# Side-chain replacements in a nanobody designed against a PIN domain-containing protein

The target was a PIN domain-containing protein from Alphaproteobacteria.

Target sequence: MRCGVATSRPFFDTNVLVYLIASESARAQRSAAIMAAGGCVSVQVLNEFVSVTRRKQSLDWDAVEAWLDLFRSDLTVVPMTSETQARATAIARRRQINIYDATILAAAEQAGCDVVFTEDLQHGQVIGGLTIRNPFLDP

Starting nanobody, numbered sequentially along the chain: QVQLVETGGGLVQPGGSLRLSCTASGFTVEDYDMTWYRQAPGKQRELVAVIFAVLNRTNYTDSVRGRFTISRDNTKNMVYLQMNSLKPEDTAVYYCNVMGNDSWGQGTQVTVSS

Co-folded model of the target and the binder:
Amino acid sequence: MRCGVATSRPFFDTNVLVYLIASESARAQRSAAIMAAGGCVSVQVLNEFVSVTRRKQSLDWDAVEAWLDLFRSDLTVVPMTSETQARATAIARRRQINIYDATILAAAEQAGCDVVFTEDLQHGQVIGGLTIRNPFLDP
Amino acid sequence: QVQLVETGGGLVQPGGSLRLSCTASGFTVEDYDMTWYRQAPGKQRELVAVIFAVLNRTNYTDSVRGRFTISRDNTKNMVYLQMNSLKPEDTAVYYCNVMGNDSWGQGTQVTVSS
Repeated sequence: MRCGVATSRPFFDTNVLVYLIASESARAQRSAAIMAAGGCVSVQVLNEFVSVTRRKQSLDWDAVEAWLDLFRSDLTVVPMTSETQARATAIARRRQINIYDATILAAAEQAGCDVVFTEDLQHGQVIGGLTIRNPFLDP
Repeated sequence: QVQLVETGGGLVQPGGSLRLSCTASGFTVEDYDMTWYRQAPGKQRELVAVIFAVLNRTNYTDSVRGRFTISRDNTKNMVYLQMNSLKPEDTAVYYCNVMGNDSWGQGTQVTVSS
């Protein structure tokens, strides 16, 4: 098992995936680099990818499905359960963050991740066992 | 000027092979996700194959997986579609494009018939 055996288990927020198809090549290369050894996403992240790429990049459904197939092949897709949702609500309330960011954290905890790559939370913050990193701030 | 020109189509018997070529000018194919689509008469255009630039990976629609291979030659700025074990249902006009672009060339006709 190659993707599940690493010294770090990262979780990727939606923009990490979206930048793979964006015209800004530096961000795409950075996304590819942090994903190279595998990692995790949630069903919510994949649904958000569909929404963003259909609306903002106007990708046709065939193109979106081609990306989703690749993501499901290369990444661990964390299922979303009522337990995941309950944990997300608890995090959102305690940390006073929106439910979608809290769901990212809950899914990452469920998957046993140690790092969450996102632009939407404070870089360097530690929440439970998760280190938050914005991979696009590093020179 | 950005242009994509498809060549290599033709008439072939079932079980035969063809190689389609896509010559790109005005941009570098290595930097973009490149696709082949096809459109049969009376049907919607559908994605057949993609080669992802930054990930350097490929994907295919289920009906062609294992039979078709997309590739590129960055020194010639070209994209290819190798089509093996052709079936009558592969009959269509084939188009090369940059993923997400909605401007289409003339395409190249592939006809598979006994």

Binding was never measured, and every structure and effect described here was computed.

## F52D

The first mutant replaced Phe52 in the binder's CDR2, whose ring lay against Ala66, Trp67 and Leu70 of the target. Its predicted engagement with the target faded sharply, and the starting sequence remained the working design. No reliable binding mode emerged, probably because a small, charged side chain could not cover this hydrophobic patch.

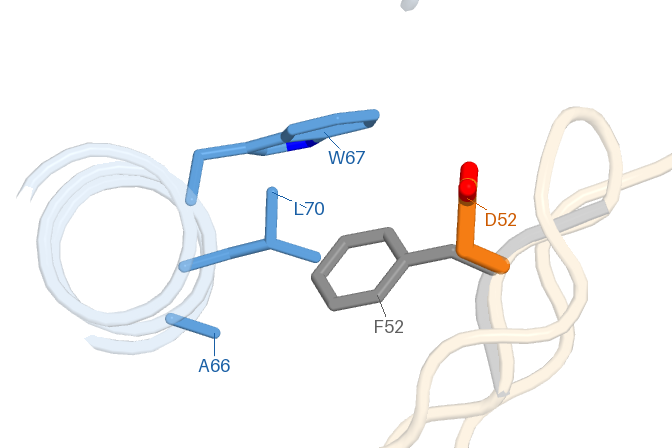
F52D overlaid on the earlier design's pose near Ala66, Trp67 and Leu70, with the old side chain gray, the new one orange and target residues blue. Only one of the repeated predictions is pictured each time, with dashes for its possible hydrogen bonds; the description keeps to bonds found in a majority of the models.

## V54A/N59R

In CDR2, Val54 touched the target's Ala28, Gln29 and Ala32, while Asn59 hydrogen-bonded to the backbone of its Ala66. With these replacements, binding was predicted to improve, and the mutant became the working design.

Ala54 reached only Ala28. Arg59 lay along the target's Asp69 and Leu70, forming a salt bridge with Asp69 and a hydrogen bond with Ser73. The binder's Asp31 also gained a backbone hydrogen bond with the target's Glu24, although their negative charges came close. The salt bridge was a plausible source of the gain, but neither replacement was tested alone.

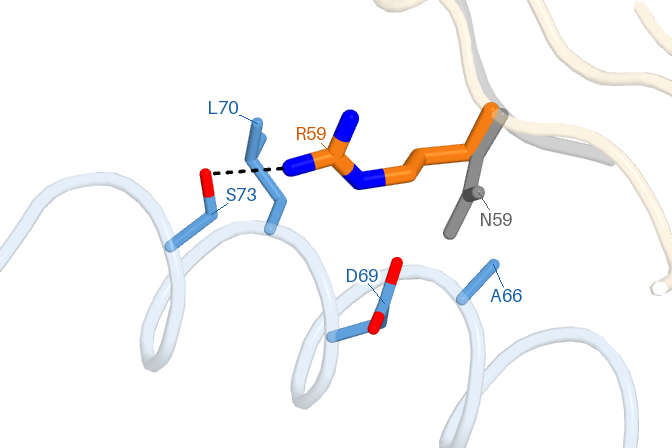
N59R with target residues Ala66, Asp69, Leu70 and Ser73.

## D33N

Asp33 in CDR1 only grazed the target's Leu20, Ile21 and Trp67. Modelled engagement intensified with asparagine, which was carried forward. Asn33 hydrogen-bonded to Ser23 and to the backbone of Leu20 and Ile21, and rested against Trp67. The close approach of like charges at Asp31 also disappeared. An amide can donate hydrogen bonds to backbone carbonyls where a carboxylate cannot, which probably explained the gain.

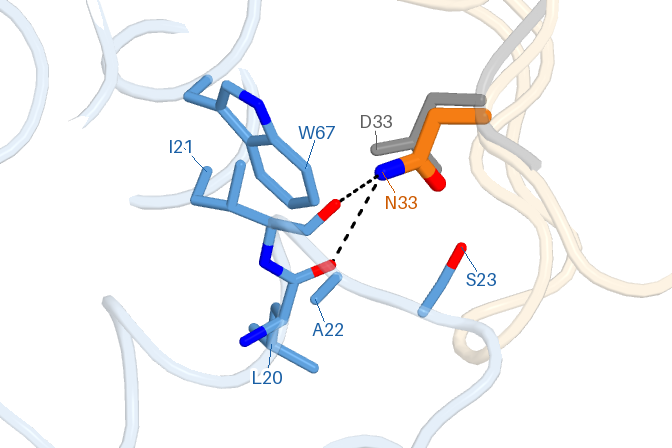
D33N with target residues Leu20, Ile21, Ser23 and Trp67.

## F52Q/L55I

This mutant replaced Phe52, on the target's Trp67 patch, and its CDR2 neighbour Leu55, which touched the target's Leu20 and Ala32. The predicted effect on binding was strongly unfavorable, and the pair was dropped. The complex could not be modelled with confidence. Loss of the ring was the likelier cause, given F52D, although the replacements were not separated here.

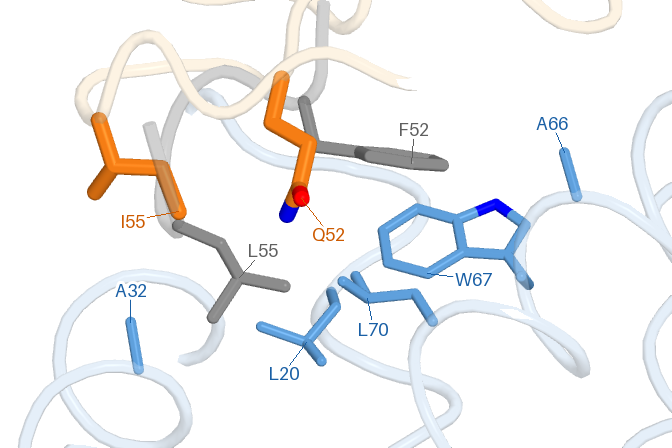
F52Q/L55I overlaid on the earlier design's pose near target residues Leu20, Ala32, Ala66, Trp67 and Leu70.

## L55P/G100K

Leu55, beside the target's Leu20 and Ala32, was replaced together with Gly100 in CDR3, which brushed the target's Leu59. Predicted engagement fell steeply, and neither replacement was kept. No dependable pose was found. Proline may have distorted CDR2, or lysine may have crowded a position suited to glycine.

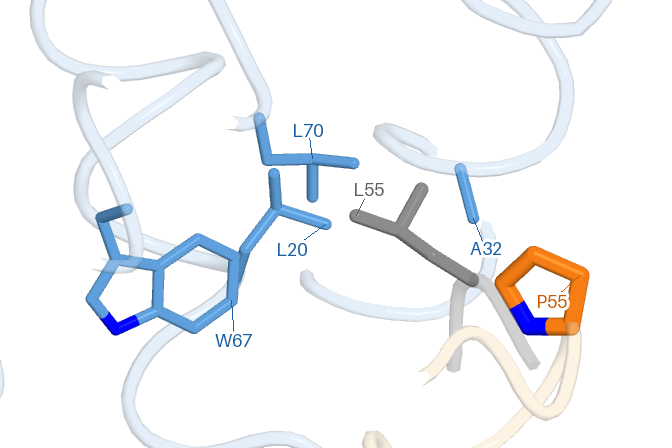
L55P overlaid on the earlier design's pose near target residues Leu20, Ala32, Trp67 and Leu70.

## N33G

The binder's Asn33 bonded to the target's Leu20, Ile21 and Ser23 and touched Trp67. With glycine introduced, binding was expected to weaken greatly, so asparagine stayed. The mutant had no convincing pose, suggesting that the amide helped anchor CDR1.

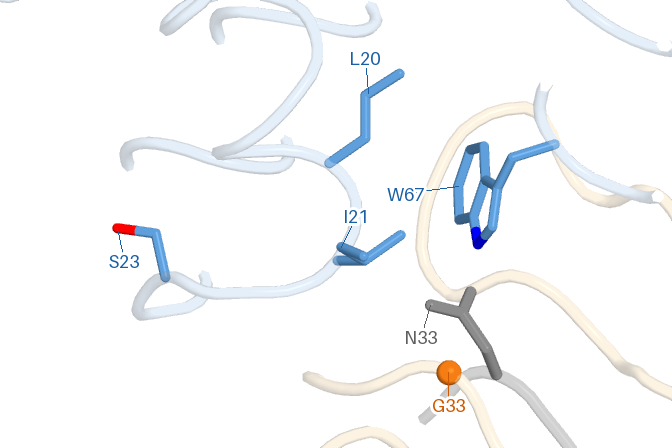
N33G with target residues Leu20, Ile21, Ser23 and Trp67.

## R57K/M99I

Arg57 in CDR2 lay against the target's Leu70 and formed a salt bridge with Asp74, while Met99 in CDR3 touched its Ala63 and Trp67. Modelled engagement persisted essentially unchanged, and the working design stood. Both new residues reproduced the old contacts, and the binder's Arg59 gained a salt bridge to Asp74 while packing less against Asp69. Conserving charge at 57 and hydrophobicity at 99 apparently sufficed.

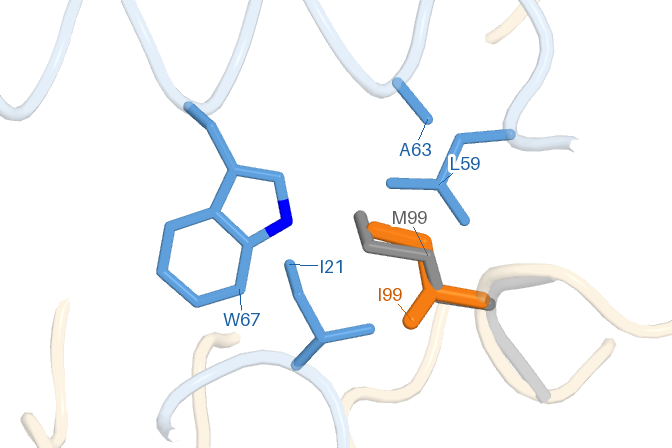
M99I with target residues Ile21, Leu59, Ala63 and Trp67.

## N33Y/A54V

The binder's hydrogen-bonding Asn33 became tyrosine, and Ala54, beside the target's Ala28, reverted to valine. The prediction for binding was strongly unfavorable, and the mutant was discarded. Tyr33 touched Trp67 without the amide's hydrogen bonds, Val54 regained Gln29, and the binder's Met99 lost Ala63 and Trp67. Since the starting design had accommodated valine, the bulky tyrosine was the stronger suspect.

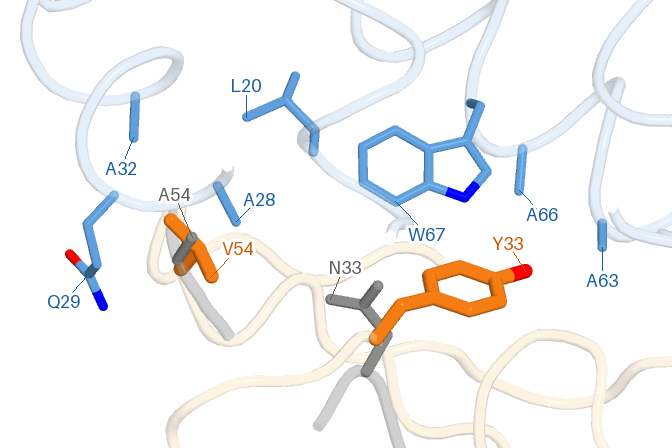
N33Y/A54V with target residues Leu20, Ala28, Gln29, Ala32 and Trp67.

## D31N/N33F

In CDR1, Asp31 lay against the target's Glu24, their backbones hydrogen-bonded, and Asn33 held the adjoining Leu20, Ile21 and Ser23. Engagement by the mutant was predicted to fade severely, and it was set aside. No trustworthy pose remained. Phenylalanine's inability to replace the amide's bonds offered an explanation, although D31N may have contributed.

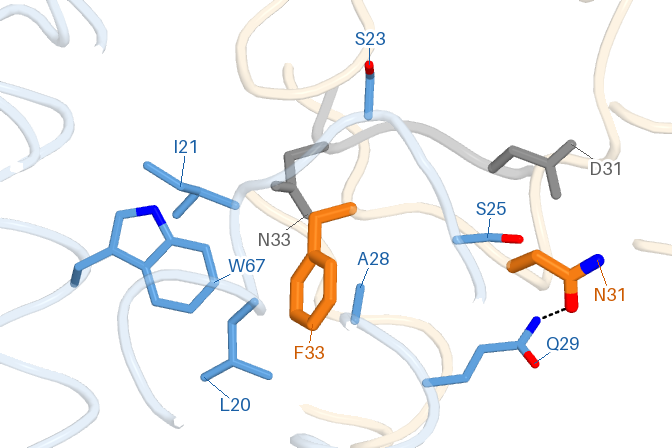
D31N/N33F with target residues Leu20, Ile21, Ser23 and Trp67.

## R59I

The binder's Arg59 paired with the target's Asp69, bonded to Ser73 and touched Leu70. Introducing isoleucine was predicted to weaken binding greatly, and arginine was retained. Ile59 contacted Ala66, Asp69 and Leu70 but made neither polar interaction, and the binder's Ala54 left Ala28. Packing alone seemed a poor substitute for a positive charge on this acidic surface.

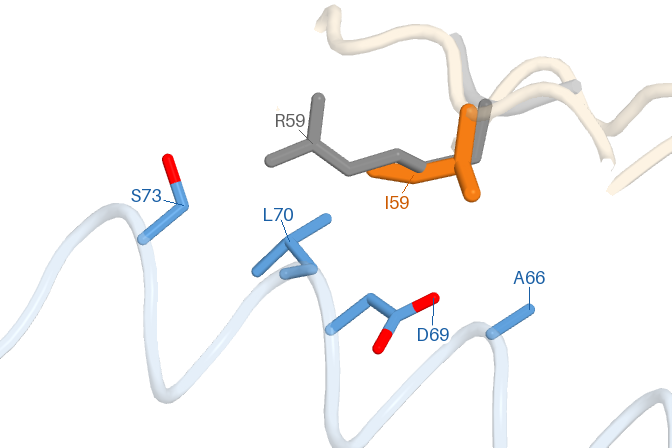
R59I with target residues Ala66, Asp69, Leu70 and Ser73.

## N33S/L55I

This mutant changed the binder's Asn33, bonded to the target's Leu20, Ile21 and Ser23, and Leu55, next to its Leu20 and Ala32. Modelled engagement waned, and the pair was not adopted. Ser33 merely skimmed Trp67, while Ile55 kept Ala32 and exchanged Leu20 for Leu70. Serine was probably too short to reach asparagine's partners, though either replacement could have carried a cost.

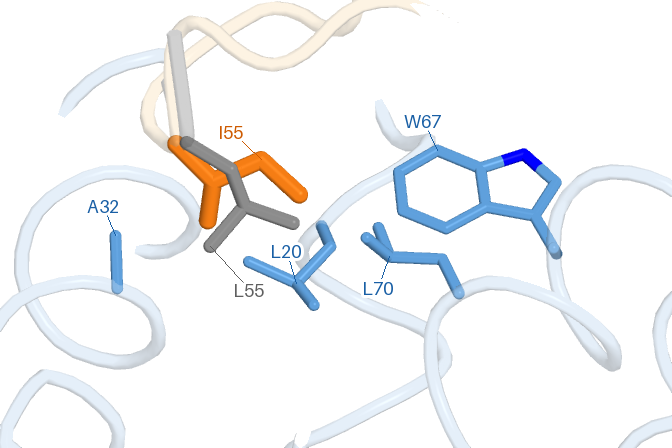
L55I with target residues Leu20, Ala32, Trp67 and Leu70.

## D31N/V50D

Asp31, against the target's Glu24, was replaced along with Val50 in CDR2, which lightly touched the target's Ala66. The computed effect on binding was strongly unfavorable, leaving the working design unchanged.

Asn31 still touched Glu24 but now bonded through its backbone to Ser23, and Asp50 remained marginal to Ala66. In the binder's framework, Tyr37 lost its hydrogen bond and packing with the target's Asp60, and Leu47 lost its backbone bond to Asp62. A new carboxylate facing this acidic region may have been responsible, but V50D was not isolated.

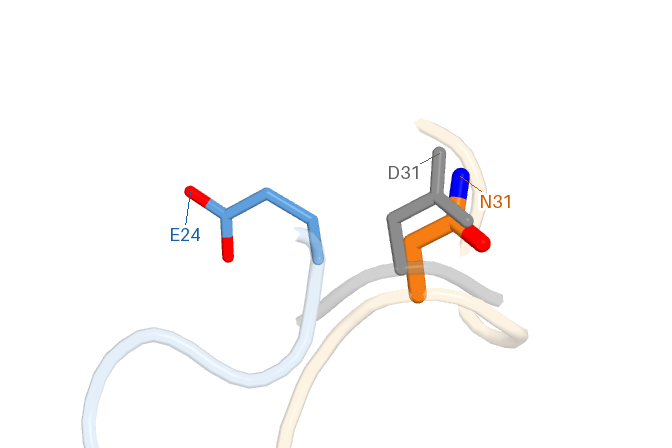
D31N with target residue Glu24.

## D31L

Here the binder's Asp31, the partner of the target's Glu24, was replaced alone. Predicted engagement intensified, and the mutant became the working design. Leu31 preserved the packing and backbone bond with Glu24 and added a bond from its own backbone to Ser23. Removing a negative charge near the glutamate may have let the loop settle more favorably.

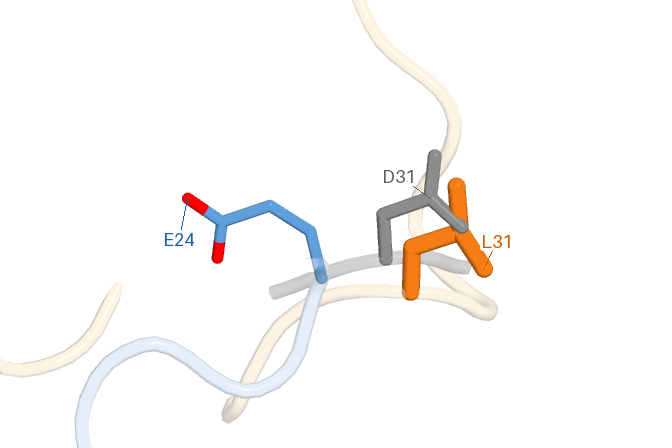
D31L with target residue Glu24.

## N33L

In the new working design, the binder's Asn33 bonded to the backbone of the target's Leu20 and Ile21, and through its own backbone to Ser23. With leucine there, binding was expected to weaken sharply, so the replacement was rejected. The pose shifted, Leu33 touched only Trp67, and the binder's Leu31 lost Ser23 and Glu24. Because leucine resembles asparagine in size, the loss pointed to the amide's chemistry.

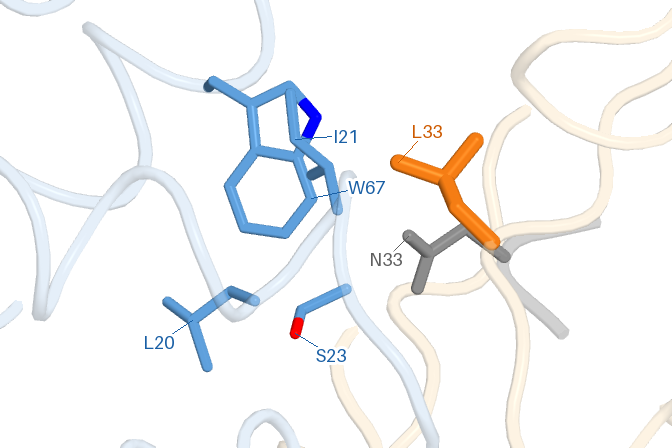
N33L with target residues Leu20, Ile21, Ser23 and Trp67.

## Y32P

Tyr32 in CDR1 rested against the target's Glu24. Modelled engagement held about steady with proline, and tyrosine was kept. Pro32 only brushed Ser23, the binder's Leu31 lost its contacts with Ser23 and Glu24, and Met99 reached the target's Leu59. The contacts did not readily explain why these losses cost so little.

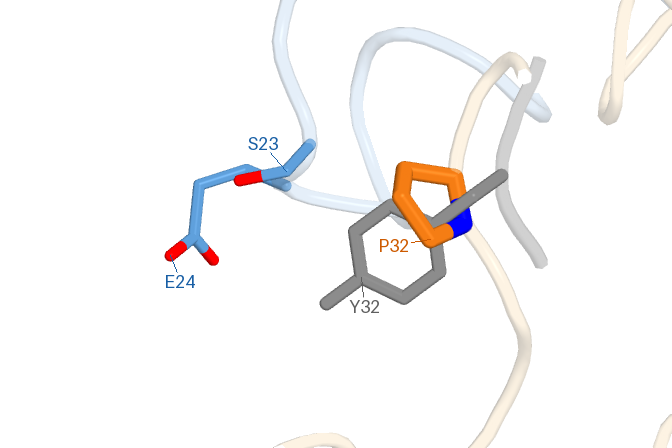
Y32P with target residues Ser23 and Glu24.

## R57V

The binder's Arg57 lay across the target's Leu70 and paired with Asp74. Valine was predicted to be strongly unfavorable for binding and was not carried forward. It kept the Leu70 contact but lost the salt bridge, and CDR1 lost its backbone bonds to the target's Ser23 and Glu24. Given the earlier tolerance of lysine, the position appeared to need a long, positively charged side chain.

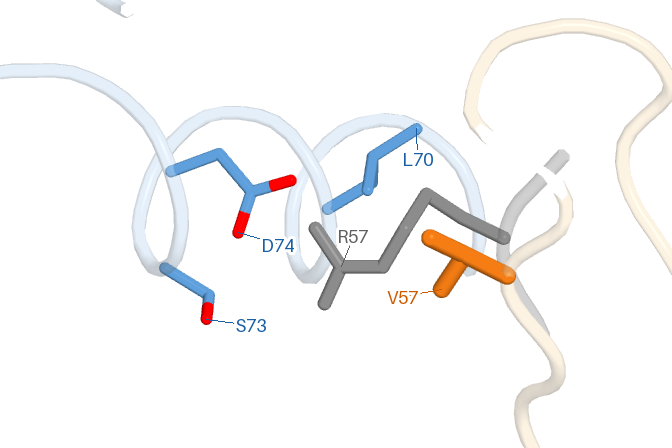
R57V with target residues Leu70, Ser73 and Asp74.

## L55I

The binder's Leu55, in contact with the target's Leu20 and Ala32, was now replaced alone. Predicted engagement remained about level, and leucine stayed. Ile55 kept both contacts and added Leu70, while the binder's Leu31 stopped packing against Glu24. This tolerance suggested that F52Q and N33S had driven the losses in the earlier pairs containing L55I.

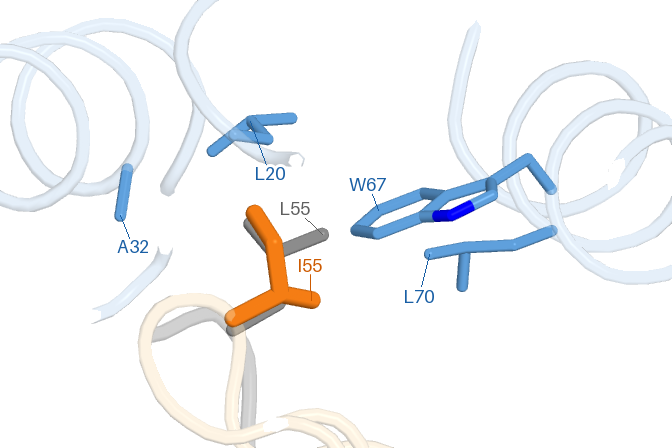
L55I with target residues Leu20, Ala32, Trp67 and Leu70.

## F52R

The binder's Phe52 still covered the target's Ala66, Trp67 and Leu70. With arginine introduced, binding was predicted to weaken greatly, and phenylalanine was retained. No credible pose was obtained. As with aspartate and glutamine, a polar group seemed unsuited to this hydrophobic patch, whatever its charge.

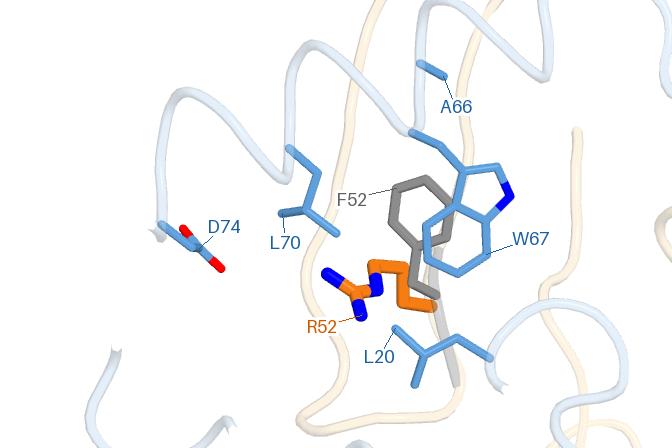
F52R overlaid on the earlier design's pose near target residues Ala66, Trp67, Leu70 and Asp74.

## The resulting design

The best design carried D31L/D33N/V54A/N59R. Its interface was modelled with confidence, and its predicted binding was far better than that of the starting nanobody.

Final sequence: QVQLVETGGGLVQPGGSLRLSCTASGFTVELYNMTWYRQAPGKQRELVAVIFAALNRTRYTDSVRGRFTISRDNTKNMVYLQMNSLKPEDTAVYYCNVMGNDSWGQGTQVTVSS

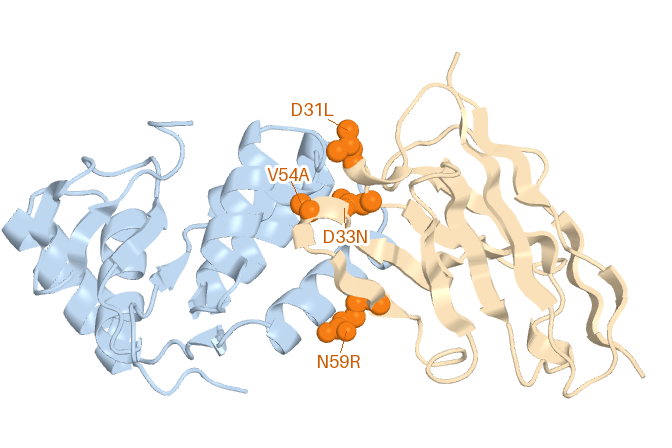
The whole final complex, with the target pale blue, the binder pale orange and side chains that differ from the start as orange spheres.

## What the target asks of a binder

The predictions favored a hydrophobic centre flanked by specific polar contacts. At the centre, the binder's Phe52 covered the target's Ala66, Trp67 and Leu70, supported by leucine or isoleucine at 55 and methionine or isoleucine at 99. On one side, long, positively charged residues at binder positions 57 and 59 met the target's Asp74 and Asp69. On the other, asparagine at 33 bonded to the backbone of the target's Leu20 and Ile21, and leucine was preferred to aspartate at 31, beside its Glu24. The framework's Tyr37 and Leu47 completed the interface at the target's Asp60 and Asp62.

The predictions argued against polar or charged residues at 52, every tested alternative to asparagine at 33, and short hydrophobic residues at 57 or 59. Aspartate at 50, proline at 55 and lysine at 100 also warranted caution, although each was seen only alongside another replacement.